Mutating a minibinder against a DUF4489 domain

The target is a DUF4489 domain-containing protein from Bacillota, and the sequence used here may be just one domain of it.

Target sequence: MDRVRIDTTNLKRPVVKLDFSSLIIFEAEDEEGGEHEVEVNLLFKLIRISKGEKEVIRCWSYLYEIDVENNINELEVEMKQPFTVTFCDKPCSTVCEYIMVVEGIDFEGEFDELRVVYPTLTAIAQSHC

The starting binder, a 72-residue miniprotein: GLYLKYDPEKEKLSFRADEPPDELIIKKKKNELIVKYITEDNTYIADGLKKDIYVYVKRTKNGVETNYTIKI

Co-folded model of the target and the binder:
């Protein structure tokens, strides 16, 4: 799952459609009852690389929160969620490379597993008539 | 690279990365903190049970493996 490289040399006023997908998996189990506060805050950053220069062209945040205040209940959560975003870029250069990176903005509380897996970044370029 | 910050007093974790991941895995429990950030060429593993966190880096490129450790 590498970078996506696009060459628009033969296109008029090119537009590049970028699609990113991944699977987000979350699992938390707490048998002690009481308050359960969990926060998962991720930032996905789309970076365009052209002529050796990197530029962040778009960001998306993913926030998942659990806030349970019932003392008598055990916490058991399993979540599997597709994360899919789309962006259309109008690059200034004919050859561009795009990468998607992920930052952890804030993680609070306890959890057994957060996974981001099967990331796929695709690009389709066409002329903008 | 992977740049990780952990505040053990507030139990807050954050990280920044400049490489596209193939896989991200985080476990965060009272007595166990693990962050794995896996890219094409590098595997970053942060493992912290106490105040000190070490990041193991395994780099594999063209069949050549190198390893090093960074203290945070």
């Amino acid at each position: 799952m590498d970078r996506v490289r696009i060459d628009t040399t033969n296109l008029k006023r090119p537009v590049v459609k970028l699609d990113f997908s991944s699977l987000i998996i979350f699992e938390a189990e707490d048998e002690e009852g009481g308050e359960h506060e969990v926060e998962v805050n991720l930032l996905f950053k789309l970076i365009r690389i052209s002529k050796g220069e990197k530029e962040v062209i778009r960001c998306w945040s993913y926030l998942y929160e659990i806030d349970v205040e019932n003392n008598i209940n055990e916490l058991e959560v399993e979540m599997k969620q597709p994360f899919t975003v789309t962006f259309c870029d109008k690059p200034c250069s004919t050859v561009c490379e795009y990468i998607m990176v992920v930052e952890g903005i804030d993680f609070e509380g306890e959890f057994d597993e957060l996974r981001v897996v099967y990331p796929t970044l695709t690009a389709i370029a066409q002329s903008h008539c | 690279g992977l740049y990780l910050k952990y505040d053990p007093e507030k139990e807050k974790l954050s990280f920044r990365a400049d490489e596209p991941p193939d896989e991200l895995i985080i476990k965060k429990k009272k007595n166990e903190l693990i962050v794995k950030y896996i890219t094409e060429d590098n595997t970053y593993i942060a493992d912290g049970l106490k105040k000190d966190i070490y990041v193991y880096v395994k780099r594999t490129k063209n069949g050549v493996e190198t390893n090093y450790t960074i203290k945070i």

The site consists mostly of target strands, running from Ile99 to Glu108 and from Phe111 to Val117, with the loop between them. Binder strand 2 pairs with the first stretch through backbone hydrogen bonds, and binder strand 3 pairs with the second. All structures and effects on binding described here come from computation, and none has been measured. Each mutant is compared with the parent sequence, the best design up to that point.

1. Glu23 to Ile, in binder strand 3, is predicted to bind much more weakly. In the parent sequence, Glu23 forms a salt bridge with target Arg115 and rests against target Val117. Isoleucine could suit the valine but offers nothing to the arginine's charge. The mutant has no reliable docked structure, so the lost salt bridge is only a likely cause.

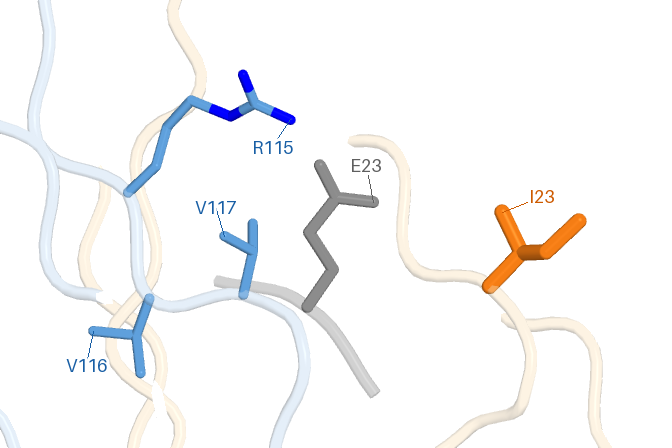
Glu23 to Ile, overlaid on the parent pose near target Arg115, Val116 and Val117, with the old side chain gray, the new one orange and target residues blue. Throughout, dashed lines are the polar contacts of just the one model drawn; the text follows the consensus of the predictions, so the two can differ.

2. With Lys29 to Arg, at the end of strand 3, the modelled interaction is essentially unchanged. Lys29 lies against target Asp112, forms a salt bridge with it and hydrogen bonds to the backbone of target Glu29. Arginine keeps both polar interactions, shifts its packing to target Glu110 and forms a salt bridge there too. Either long, positive side chain seems to suit this acidic patch, and the extra pairing brings no clear benefit. Lys29 stays.

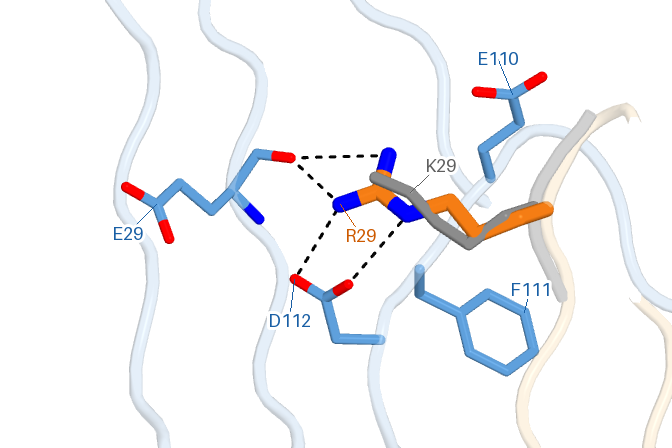
Lys29 to Arg, with target Glu29, Glu110, Phe111 and Asp112.

3. Glu23 to Asp is computed to be strongly unfavorable. The binder adopts a different pose, in which Asp23 has no consistent contact with the target. Aspartate keeps the negative charge but is one carbon shorter, so glutamate's reach toward target Arg115 and Val117 may matter as well as its charge. Aspartate is also less comfortable in a strand.

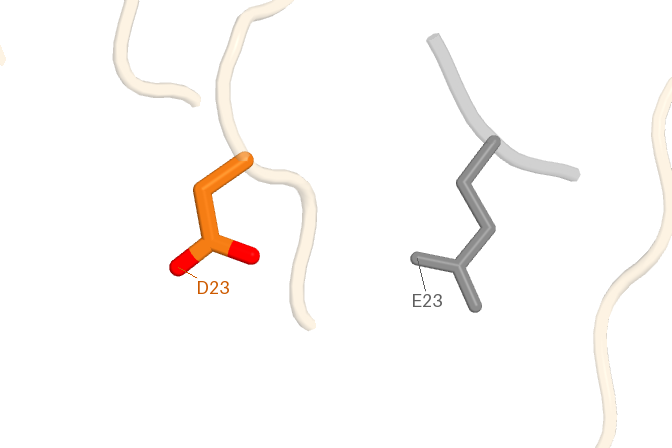
Glu23 to Asp, with the old binder overlaid on the new pose and no target residue close enough to be drawn.

4. Changing Pro21 to Ile, in the loop before strand 3, makes the modelled interaction much weaker. Pro21 only grazes a nonpolar group of target residues: Met1, Met100, Val101, Val102 and Pro119. Isoleucine looks chemically suitable, yet the mutant yields no dependable pose. Its branching close to the backbone may fit this loop poorly, but the contacts do not explain the result.

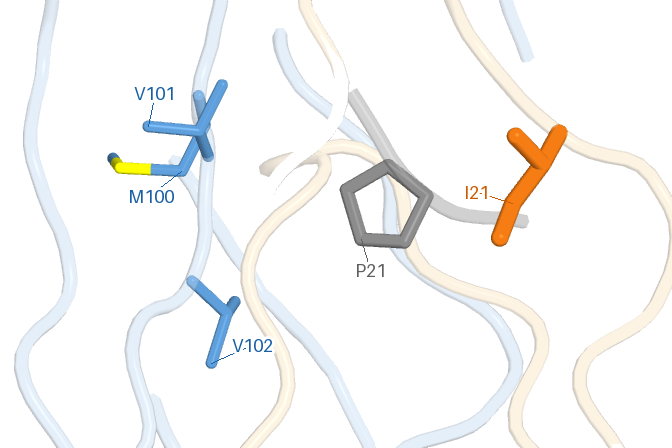
Pro21 to Ile, overlaid on the parent pose beside target Met100, Val101 and Val102.

5. The strand 3 mutant Lys28 to Glu is predicted to bind far more weakly. Lys28 lies against target Phe107 and Phe111, hydrogen bonds to the backbone of target Gly109 and pairs its own backbone with Phe111. Glutamate has less hydrocarbon to lay on the rings, cannot donate that side-chain hydrogen bond and brings negative charge toward an acidic loop. Any of these could contribute, and no trustworthy pose is available to separate them.

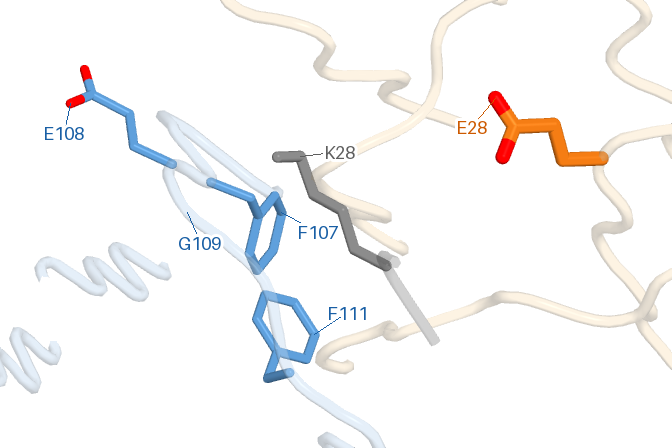
Lys28 to Glu, overlaid on the parent pose with target Phe107, Glu108, Gly109 and Phe111.

6. Leu13 to Arg, in strand 2, is computed to be highly unfavorable. Leu13 packs against target Phe107 and shares a backbone hydrogen bond with it, whereas arginine merely brushes Phe107 and target Ile105. Nearby, binder Lys12 gains a salt bridge with target Asp106, while binder Lys29 loses its hydrogen bond to target Glu29. A plausible reading is that a charged side chain is poorly suited to this nonpolar spot.

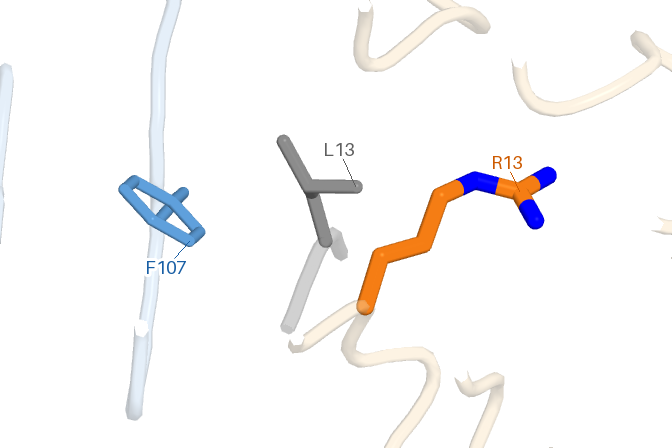
Leu13 to Arg, next to target Phe107.

7. When Asp22 to Arg and Leu24 to Pro are combined in strand 3, the modelled interaction gets much weaker. Asp22 has only glancing contacts, including target Met1 and Tyr118, but Leu24 packs against target Val116 and pairs with its backbone. The mutant cannot be placed on the target with confidence. Proline lacks a backbone NH and tends to disrupt strand pairing, which makes it the natural suspect, although neither mutation is tested alone.

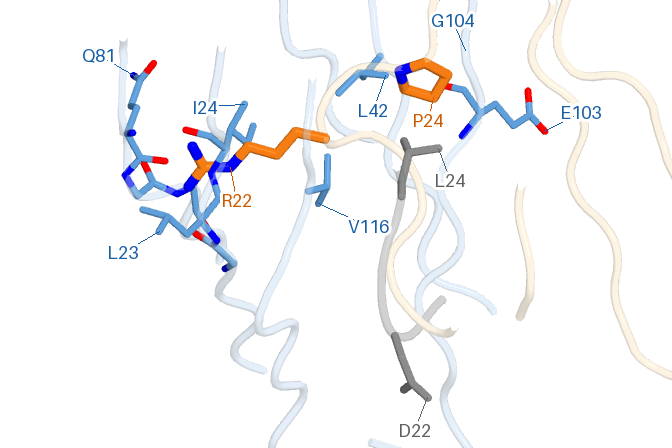
Asp22 to Arg and Leu24 to Pro, overlaid on the parent pose among target residues including Leu42, Phe83, Glu103 and Val116.

8. Pro20 to Val, in the loop before strand 3, is predicted to bind more weakly. Proline sits against target Ile99. Valine keeps that contact and adds target Met1 and Asp2, so touching more of the target does not ensure a better result. Proline's ring restricts the backbone, and that restraint may help shape this loop.

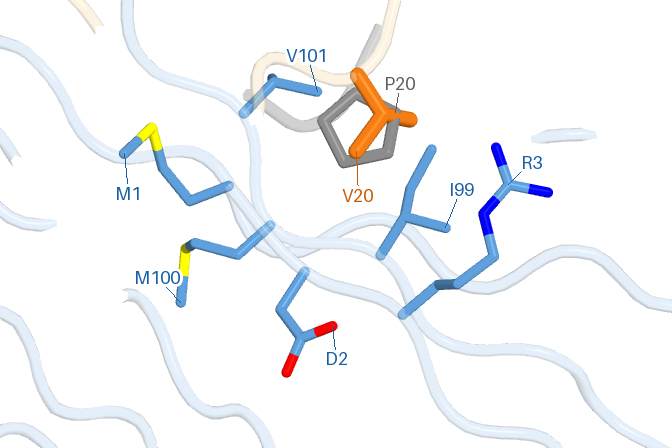
Pro20 to Val, near target Met1, Asp2, Ile99 and Met100.

9. For Glu23 to Lys, the computed effect is strongly unfavorable. The mutation replaces the salt-bridge partner of target Arg115 with a like charge, and no credible pose emerges. Isoleucine, aspartate and lysine all fare badly here, which suggests that the position needs both the charge and the length of glutamate.

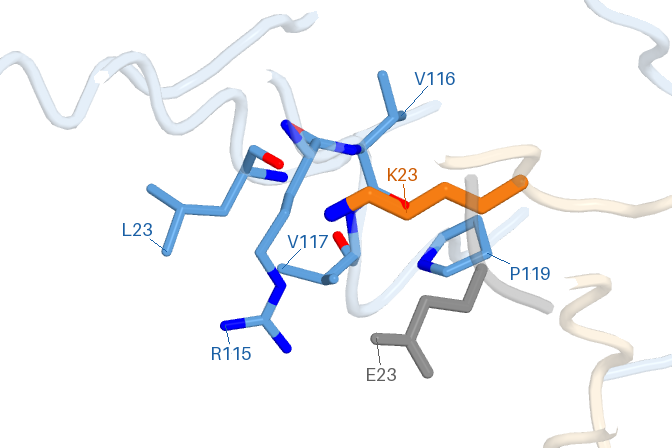
Glu23 to Lys, overlaid on the parent pose near target Arg115, Val116, Val117 and Pro119.

10. Lys12 to Tyr, in strand 2, leaves the modelled interaction far weaker. Lysine runs alongside target Glu108 and forms a salt bridge with it, while tyrosine leans on target Asp106 instead. Binder Leu24 gains contact with target Val102, and binder Glu11 no longer sits close to the like charge of target Glu110, but these changes do not compensate. A position flanked by acidic residues probably prefers a positive side chain to a neutral ring.

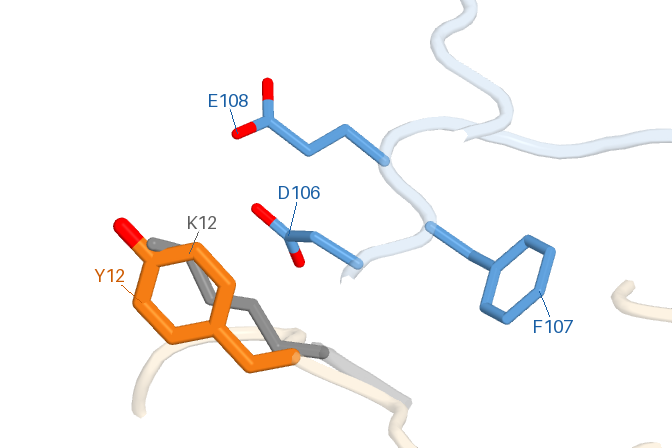
Lys12 to Tyr, with target Asp106, Phe107 and Glu108.

11. The mutant Pro20 to Leu is predicted to bind more weakly. Leucine trades proline's contact with target Ile99 for one with target Met100. Since valine keeps Ile99 and also falls short, the more consistent explanation is the loss of proline's backbone constraint.

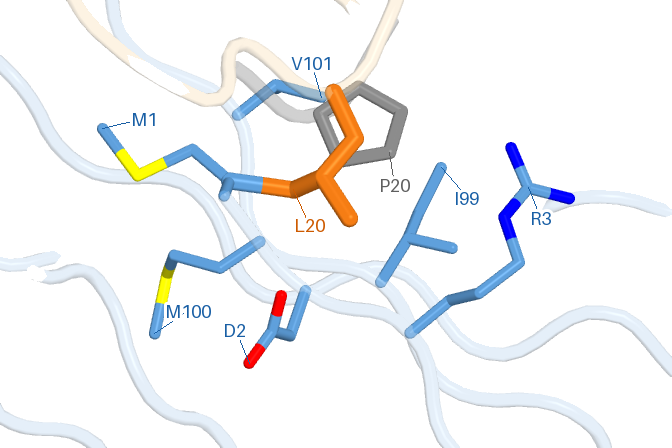
Pro20 to Leu, near target Met1, Ile99, Met100 and Val101.

12. Together, Asp22 to Phe in strand 3 and Tyr37 to Ile in strand 4 are computed to be unfavorable. Where aspartate made only light contact, Phe22 packs against target Met1 and Val102 and forms a backbone hydrogen bond with Met1. Tyr37 skimmed target Val101 and Val102, but Ile37 has no lasting contact. Binder Lys12 also loses its packing and salt bridge with target Glu108. That loss may outweigh the new nonpolar contacts, though it cannot be assigned to either mutation.

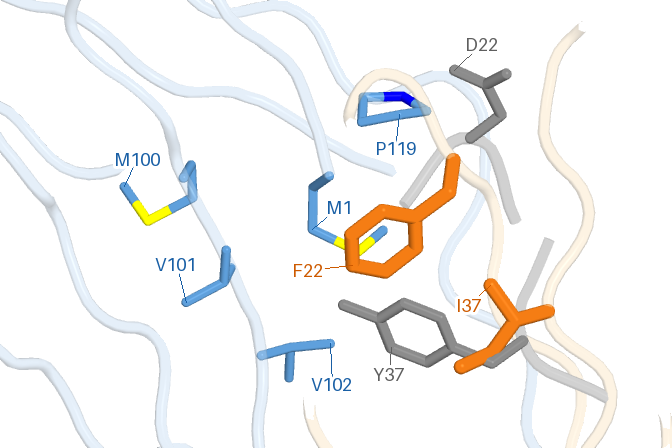
Asp22 to Phe and Tyr37 to Ile, with target Met1, Val101, Val102 and Pro119.

13. With Lys29 to Phe, the binder is predicted to bind much more weakly. Phenylalanine can supply neither lysine's salt bridge to target Asp112 nor its side-chain hydrogen bond to target Glu29, and the mutant's placement is uncertain. Because arginine is tolerated, a flexible, positive side chain appears to be what suits this position.

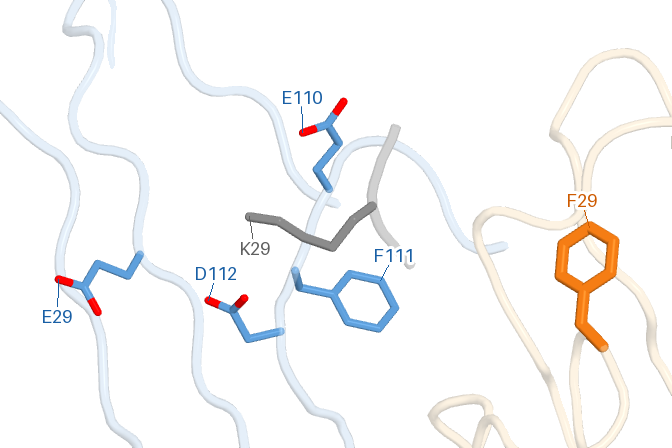
Lys29 to Phe, overlaid on the parent pose near target Glu29, Glu110, Phe111 and Asp112.

14. Pro21 to Phe makes the modelled interaction stronger. Proline scarcely reached the target, but the phenyl ring settles against target Phe20, Phe44, Val102, Val116 and Pro119. In strand 2, binder Leu13 stops packing against target Phe107, while binder Lys12, Leu13 and Ser14 gain contacts with target Asp106. The ring probably helps by filling a hydrophobic pocket. Given the result with isoleucine, size and flat shape seem to count as well as nonpolar character. This mutant becomes the parent sequence.

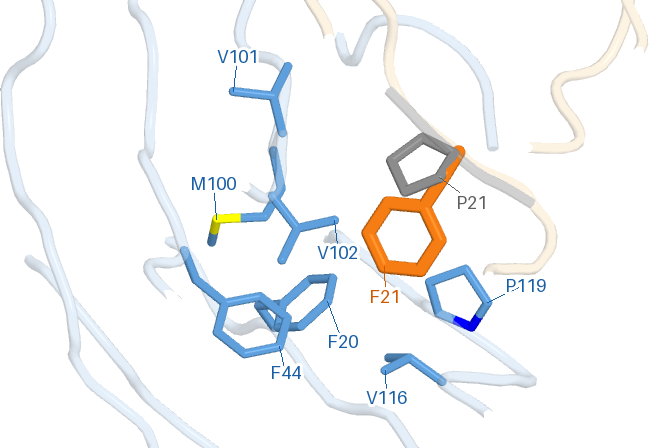
Pro21 to Phe, among target Phe20, Phe44, Val102, Val116 and Pro119.

15. Adding Leu13 to Phe in strand 2 and Ile53 to Gly in a loop gives a mutant predicted to bind much more tightly. Leu13 made backbone hydrogen bonds with target Asp106 and Phe107, yet Phe13 only brushes Phe107, and position 53 has no steady target contact before or after. Elsewhere, binder Lys12 gains a salt bridge with Asp106, binder Phe21 reaches target Met1 and binder Leu24 meets target Val102. Binder Glu11 is no longer close to target Glu110, and binder Ser14 loses its hydrogen bonds to Asp106. The mutated residues' own contacts do not explain the gain, which may reflect a change in the binder's fold or seating. Neither mutation can be credited alone, and both join the parent sequence.

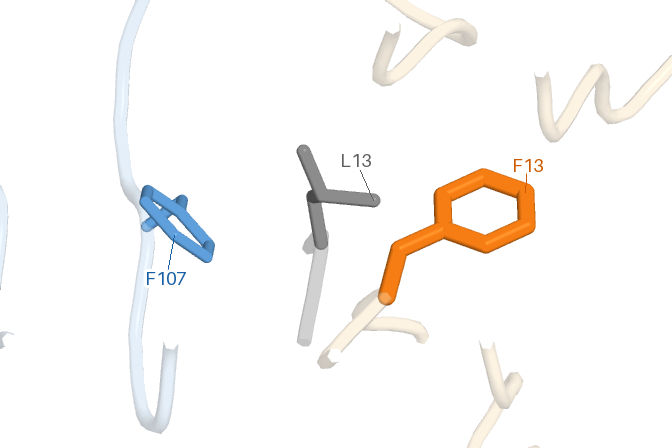
Leu13 to Phe, beside target Phe107.

16. The loop mutations Asp18 to Met and Glu40 to Lys are computed to be roughly neutral together. Methionine, like aspartate, makes only marginal contact with target Lys54 and Val101. Lys40 replaces a like-charge pairing with target Asp2 by a salt bridge. That looks helpful, but exposed charge pairs often contribute little, and the mutations could also offset each other. The parent sequence is retained.

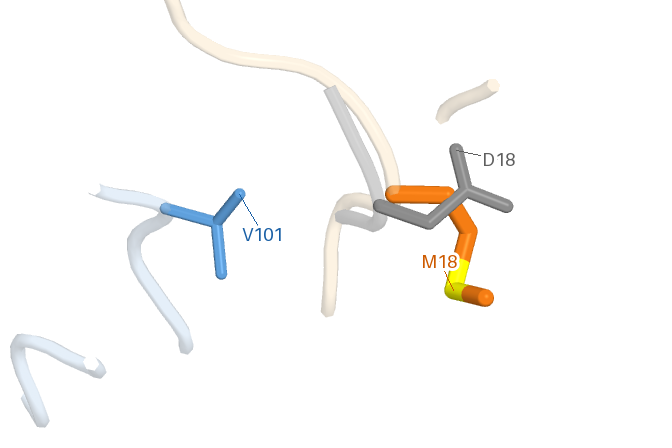
Asp18 to Met, beside target Val101.

The best design overall is mutant 15, which carries Leu13 to Phe, Pro21 to Phe and Ile53 to Gly. It is predicted to bind much more tightly than the starting binder, and its interface is modelled with confidence.

Final sequence: GLYLKYDPEKEKFSFRADEPFDELIIKKKKNELIVKYITEDNTYIADGLKKDGYVYVKRTKNGVETNYTIKI

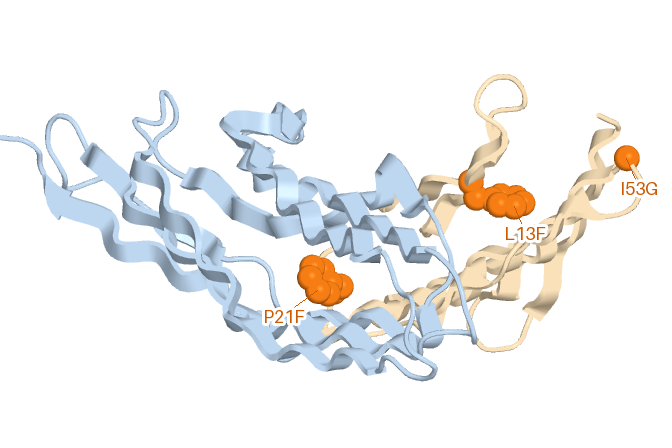
The final complex, with the target pale blue, the binder pale orange and the side chains that differ from the start shown as orange spheres.

For this target, the predictions favor a binder that pairs its backbone with the target's strands and covers the nonpolar surface between them. Binder Phe15 pairs with target Gly104, and binder Leu24, Ile26 and Lys28 pair with target Val116, Leu114 and Phe111. Target Phe107 is covered by binder Phe15, Ile26, Lys28 and Leu33. At binder position 21, a large aromatic side chain is favored against target Val102, Val116 and Pro119, with proline kept at position 20. Phe13 and Gly53 are supported only as a pair.

Around that core, the predictions favor glutamate at binder position 23 for target Arg115, and lysine at 12 for target Asp106 and Glu108. They also favor lysine at 28, and lysine or arginine at 29, near the acidic stretch around target Glu110 and Asp112, although Lys29 is not a steady contact in the final model. They argue against shortening, neutralizing or reversing the charge of binder Glu23, and against aromatic rings at 12 or 29, glutamate at 28, arginine at 13, isoleucine at 21 and, less certainly, proline within the paired strand 3.